User: What is the target?

Model: It is a gastropod troponin C of the skeletal muscle-like type, possibly a single domain of that calcium-sensing protein.

User: The target sequence is MALMQIDIEAEKKFKEIFRILDINTVGYIKNDELAAVIDRMKEEVGMKDEEVKQLVDDIDKNKDQKIQFNEFYKFMSETEDKETEEKLEQL

The starting design, an 81-residue minibinder, is GEEEREKEAVKLFKDFKSEIEELMEKYGLSKEQKRLAKKLIKKGIMFLIAAVIDPEMFEEAEEWLEEKFEKFVELVEEAAQ

Backbone model:
Amino acid sequence: MALMQIDIEAEKKFKEIFRILDINTVGYIKNDELAAVIDRMKEEVGMKDEEVKQLVDDIDKNKDQKIQFNEFYKFMSETEDKETEEKLEQL
Amino acid sequence: GEEEREKEAVKLFKDFKSEIEELMEKYGLSKEQKRLAKKLIKKGIMFLIAAVIDPEMFEEAEEWLEEKFEKFVELVEEAAQ
């Protein structure tokens, strides 16, 4: 139980956000729909077109244009430094 | 309406981003701390979008952003000792 430092409260919040970002309630976030929402605000959040696409594509690890919850959760909760990522893959 | 709600959420995010960027300038952050700061800003965008789409998320977004900023400040201040 305590071996993984999973924040259950954070997981609940990320699941809430995921459901909201799943605009059409299909069980995953569509890359193009998420990008379109960010694009509408890109100047106010300080992003260029290529940065918006890159952000969304980085969450979609298997590059199928669908962001699953496990991918979203990893993005929101996990450090992405190279060394930590390699250790997680060995588990 | 929706336009006013969006502006409030954007302001919340812009304040968060600005505070992080001020820390990055004042403390001369390490490469790793800068990467963490950029990741926090990207995560904050997801909360911004959720708050734009669903107004009930505004308070949760505000709480998350404040919590993460405080934790980031602690990290930076410990490294600056």

Where does it sit?

Model: Its second helix lies along a hydrophobic, largely helical surface that includes target I17, I20, I38, M41, L55, F72 and M76, with charged residues around the rim. Every structure and change in binding here is computed, not measured.

User: What do the binder replacements K43I, M46I and L75I do together?

Model: The design outperforms the start in silico and becomes the running best. In helix 2, position 43 keeps target M76 but loses a backbone hydrogen bond to it and a contact with F75. I46 keeps target F72 and M76 while releasing L55 and I59. Position 75, in helix 3, has no lasting contact either way. Removing a charge beside hydrophobic residues may help, but no replacement can be credited alone.

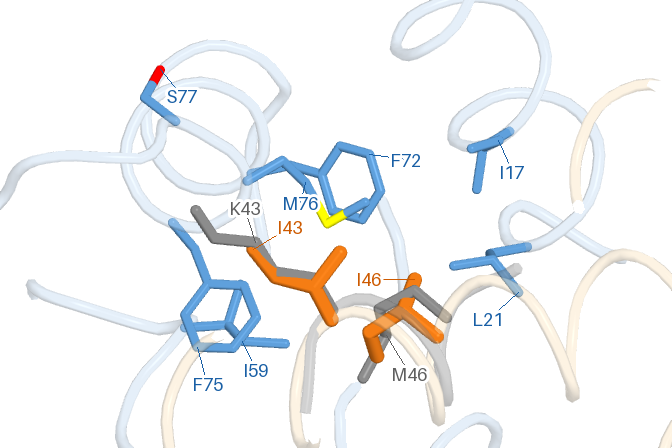
M46I and K43I near target F72, F75 and M76, with old side chains gray, new ones orange and target residues blue. In every panel, a dashed line is a polar contact in that particular model; the text goes by what most predictions agree on, which may be fewer bonds.

User: How does R35L fare?

Model: Predicted affinity is about the same, so the running best stays. This helix 2 arginine forms a salt bridge with target D81, whereas leucine finds no regular partner. The bridge seems dispensable, as exposed ion pairs often are.

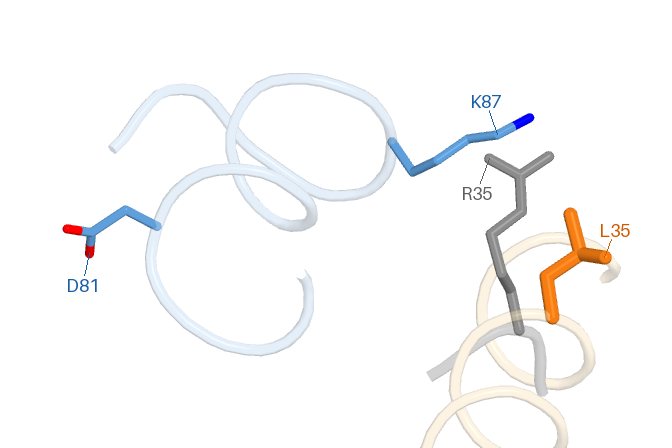
R35L with target D81 and K87.

User: What about K14L, I49L and D54S?

Model: Predicted binding is essentially unchanged, and they are not kept. In helix 1, position 14 trades a glancing contact with target E44 for one with V45. In helix 2, L49 retains target V37 and I38 but loses L21 and M41. Loop residue 54 touches target I20 as either aspartate or serine.

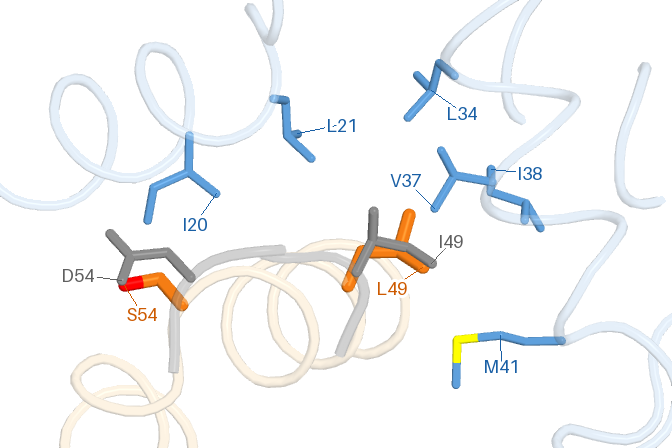
I49L and D54S among target I20, L21, V37, I38 and M41.

User: And D54Q?

Model: It performs on a par with the running best in silico and is set aside. Glutamine rests against target I20 just as aspartate does, suggesting that this contact needs no charge.

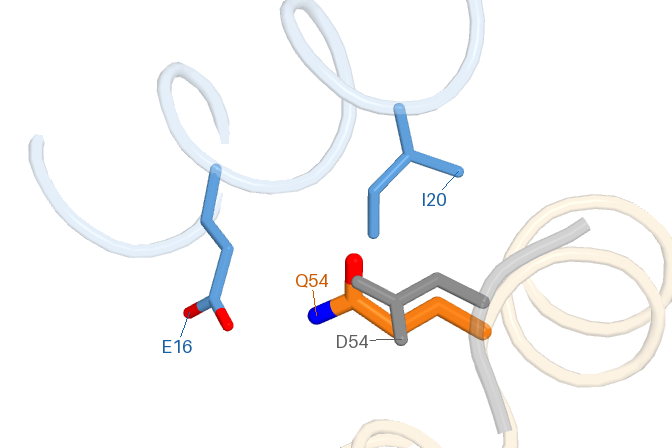
D54Q beside target E16 and I20.

User: What happens with I53M?

Model: The modelled interface holds level, so I53 stays. At this end of helix 2, the longer methionine keeps target I20 and also reaches I23, with no evident benefit.

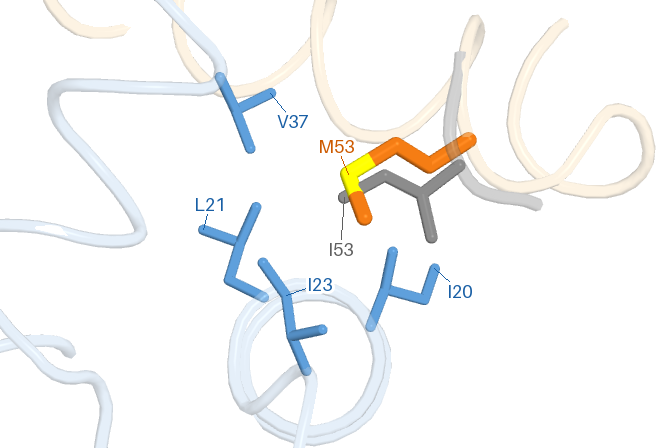
I53M near target I20, L21, I23 and V37.

User: How about F13Y?

Model: By the model, it is about as likely to bind, and is not adopted. Either ring in helix 1 leans on target V45, and the added hydroxyl gains no hydrogen bond to the target.

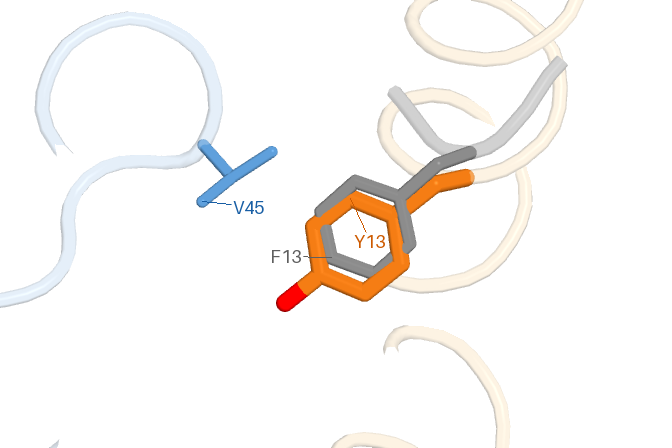
F13Y beside target V45.

User: What does I49A do?

Model: Predicted affinity hardly moves, and the running best stands. Isoleucine nestles among target L21, V37, I38 and M41, which alanine only grazes. Losing so much hydrophobic contact would usually be costly, and the contacts do not explain the tolerance.

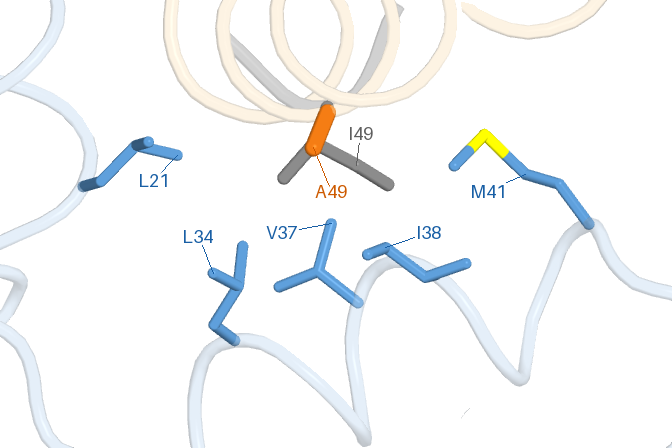
I49A amid target L21, L34, V37, I38 and M41.

User: And E6R?

Model: Predicted binding is comparable, so E6 remains. This helix 1 glutamate pairs with target R40 and touches M41, but lies near the like-charged E44. Arginine gives up those contacts and pairs with E44, apparently an even trade.

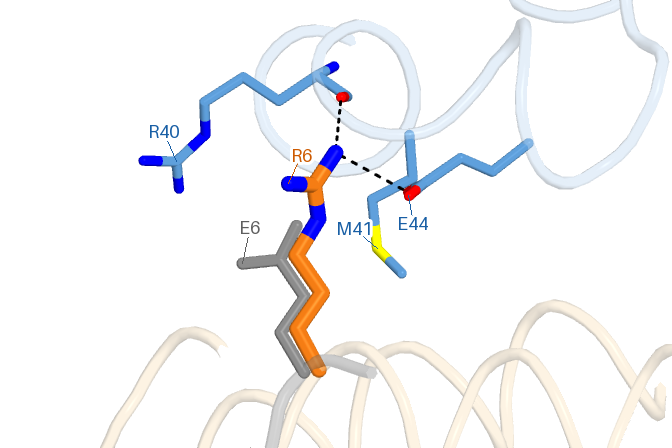
E6R with target R40, M41 and E44.

User: What comes of L36Y?

Model: Predicted affinity is higher, making this the running best. Leucine in helix 2 only brushes target E78, while tyrosine lies against T79 and L88. Binder K39 and I43 also gain contact with target T79. The large ring probably helps by extending the interface toward the target's C-terminal stretch.

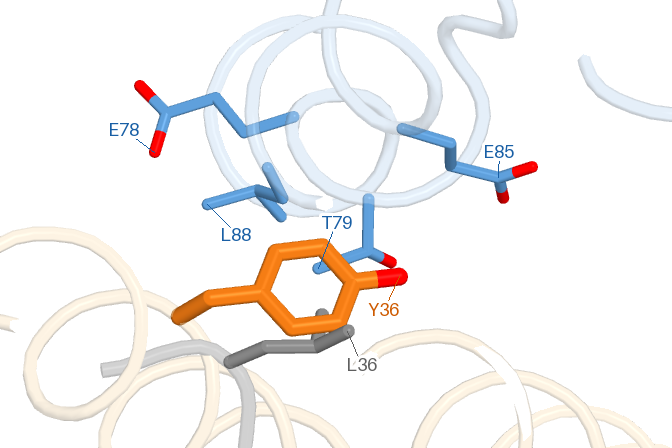
L36Y with target E78, T79, E85 and L88.

User: How do V10M, K42E and F47I fare together?

Model: The modelled interface deteriorates, and all are dropped. M10 in helix 1 sits more fully against target M41, E44 and V45 than valine does. In helix 2, E42 keeps target L55 but loses lysine's salt bridge with D58. I47 keeps only M76, where phenylalanine also covers target K13, F14 and I17. The lost bridge and lost ring are both plausible causes.

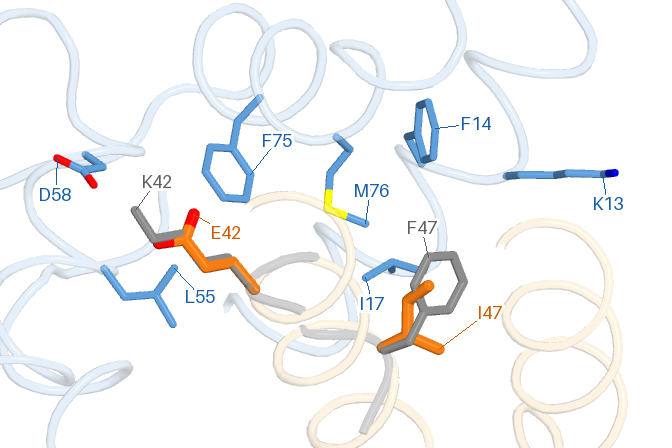
F47I and K42E near target K13, F14, I17, L55, D58 and M76.

User: What about L40A?

Model: Predicted binding is weaker, so L40 stays. This helix 2 leucine touches target T79, and alanine does not. Binder Y36 also loses target L88, and binder I75 loses E85 and E89, suggesting that leucine supports the surrounding patch.

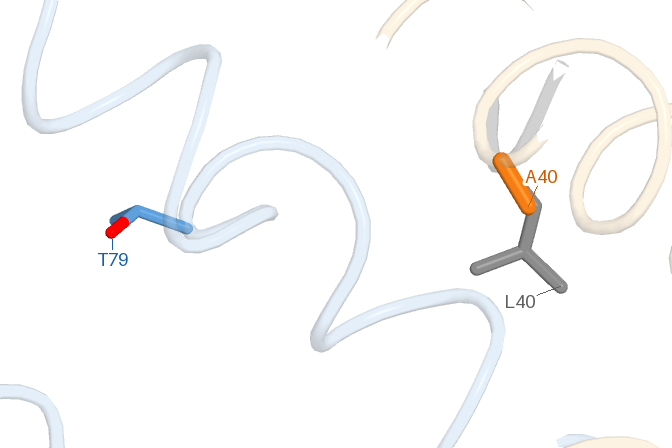
L40A beside target T79.

User: And A50L?

Model: The design underperforms by a wide margin in silico and is discarded. Both side chains, in helix 2, meet target I17 and I20, so the bulk adds no partner. Farther off, binder K39, K68 and I75 lose contacts with target E78, T79 and E85, respectively. Leucine may be too large to let the binder seat properly.

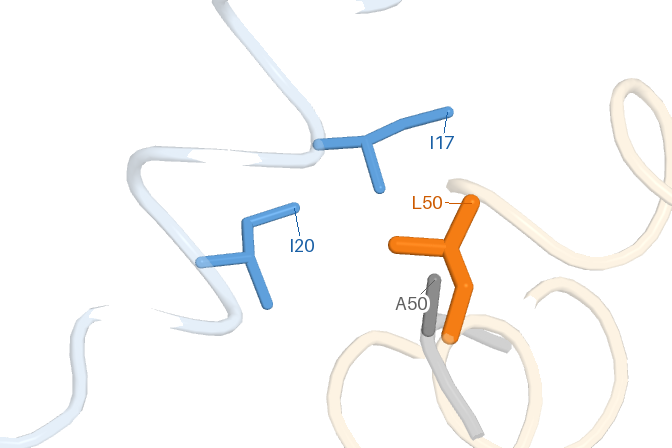
A50L against target I17 and I20.

User: What do K39M, E67R and K71R do?

Model: This design is more likely to bind, by the model, and takes over as the running best. M39 in helix 2 keeps lysine's contacts with target F75, E78 and T79, without the backbone hydrogen bond or salt bridge. In helix 3, position 67 goes from no contact to skimming target E80, and R71 extends lysine's pairing with target E85 to include E89. Binder A79 also gains a backbone hydrogen bond with target E89. More positive charge plausibly suits this acidic stretch, though each replacement's share is unknown.

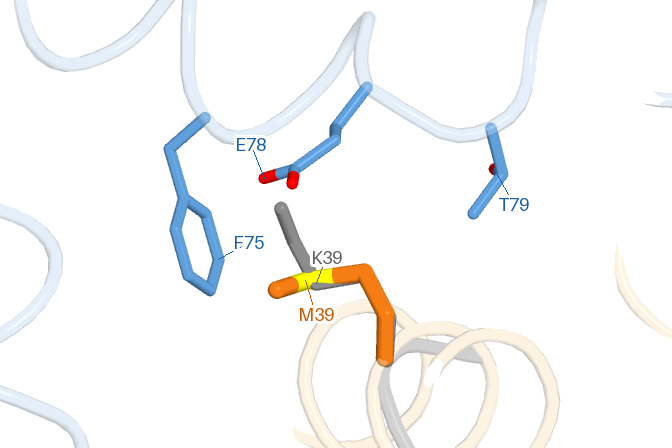
K39M against target F75, E78 and T79.

User: What does E6R do on this background?

Model: Predicted affinity is again much the same, and E6 is retained. As before, a salt bridge with target E44 replaces the one with R40, and the M41 contact goes. Either charge seems acceptable.

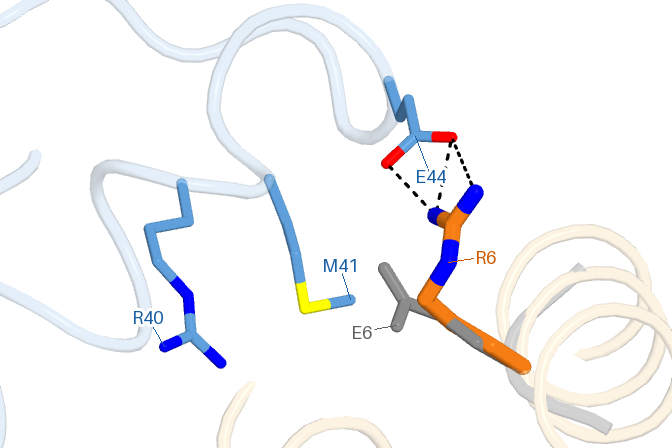
E6R near target R40, M41 and E44.

User: How about A50V, K68M and A79G?

Model: Predicted binding is far weaker, so none is kept. V50 adds target L21 to alanine's contact with I17. In helix 3, M68 loses lysine's salt bridges with target E80 and E85 and its hydrogen bond to the T79 backbone, while G79 lets go of target E89. The binder shifts, and its E32 and Q33 leave target L91 and L88. Crowding at 50 would fit the A50L result, but the helix 3 losses could matter as much.

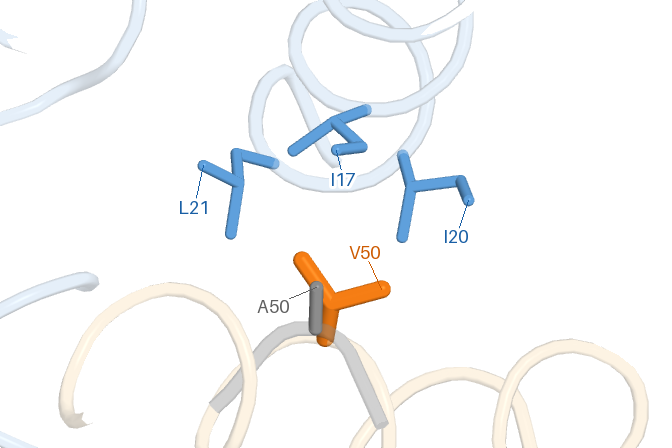
A50V near target I17, I20 and L21.

User: And K68E alone?

Model: The modelled interface deteriorates sharply, and K68 stays. Lysine's bonds to target T79, E80 and E85 vanish, leaving a negative charge near E80. Binder Y36 also loses its hydrogen bonds to target T79 and E85. A positive charge here probably holds this network together, consistent with the contacts lost in the design containing K68M.

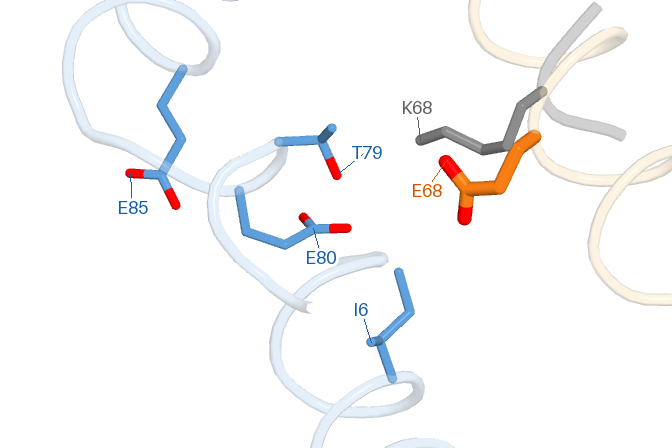
K68E with target T79, E80 and E85.

User: What happens with Q33L, M39H and K42W?

Model: Predicted affinity is much lower, and the running best is unchanged. All lie in helix 2. L33 still touches target L88 but loses glutamine's hydrogen bond to its backbone. H39 keeps methionine's partners and adds a hydrogen bond to the target F75 backbone. W42 keeps target L55 and reaches M47, E51 and F75, but forfeits the D58 salt bridge. That loss recalls K42E, although neither design isolates it.

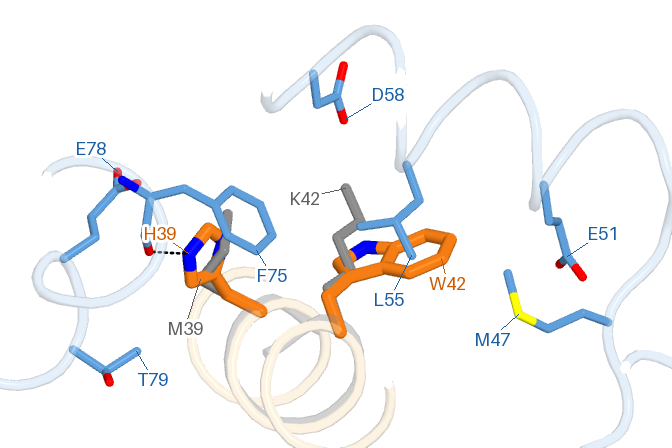
M39H and K42W among target M47, E51, L55, D58, F75, E78 and T79.

User: What about I46M, V52E and M57F?

Model: By the model, the design is far less likely to bind, and it is not carried forward. M46 adds target I17 and L55 to F72 and M76. E52 in helix 2 keeps valine's contact with target M41, adds V37 and pairs with R40, which binder E6 loses. F57 in helix 3 keeps target I17 and I20 but loses E16. The binder moves, breaking its E32 contact with target L91 and its Q33 hydrogen bond to L88. A charge against hydrophobic residues or a rigid ring could be responsible, but the replacements cannot be separated.

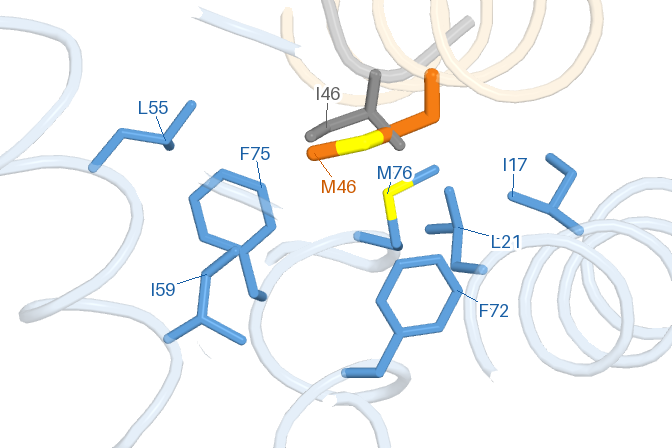
I46M among target I17, L55, F72 and M76.

User: Which design is best overall?

Model: The one carrying K43I, M46I, L75I, L36Y, K39M, E67R and K71R. It far outperforms the start in silico, and its interface is predicted with confidence.

Its sequence is GEEEREKEAVKLFKDFKSEIEELMEKYGLSKEQKRYAKMLIKIGIIFLIAAVIDPEMFEEAEEWLERKFERFVEIVEEAAQ

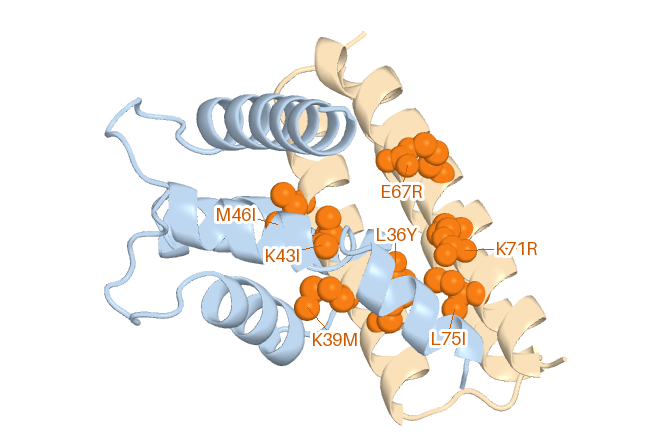
The whole final complex, with the target pale blue, the binder pale orange and side chains that differ from the start as orange spheres.

User: What does this target want from a binder?

Model: The predictions favor a hydrophobic face on helix 2, with binder I43, I45, I46 and F47 covering target I17, I38, L55, F72 and M76, and a small alanine at binder position 50 against target I17.

They also favor engaging the target's C-terminal stretch, with tyrosine at binder 36, leucine at 40 and lysine at 68 around target T79. Binder K68 and R71 complement target E80, E85 and E89. Binder M39, R67 and R71 have support only as a group, as do I43, I46 and I75, and the case for keeping K42 and F47 also rests on combined replacements.

Binder positions 6, 13, 35, 49, 53 and 54 tolerate the alternatives tried, with no predicted gain. The models argue against bulk at 50, a negative charge at 68 and trimming 40 to alanine, and extra contacts alone do not ensure stronger predicted binding.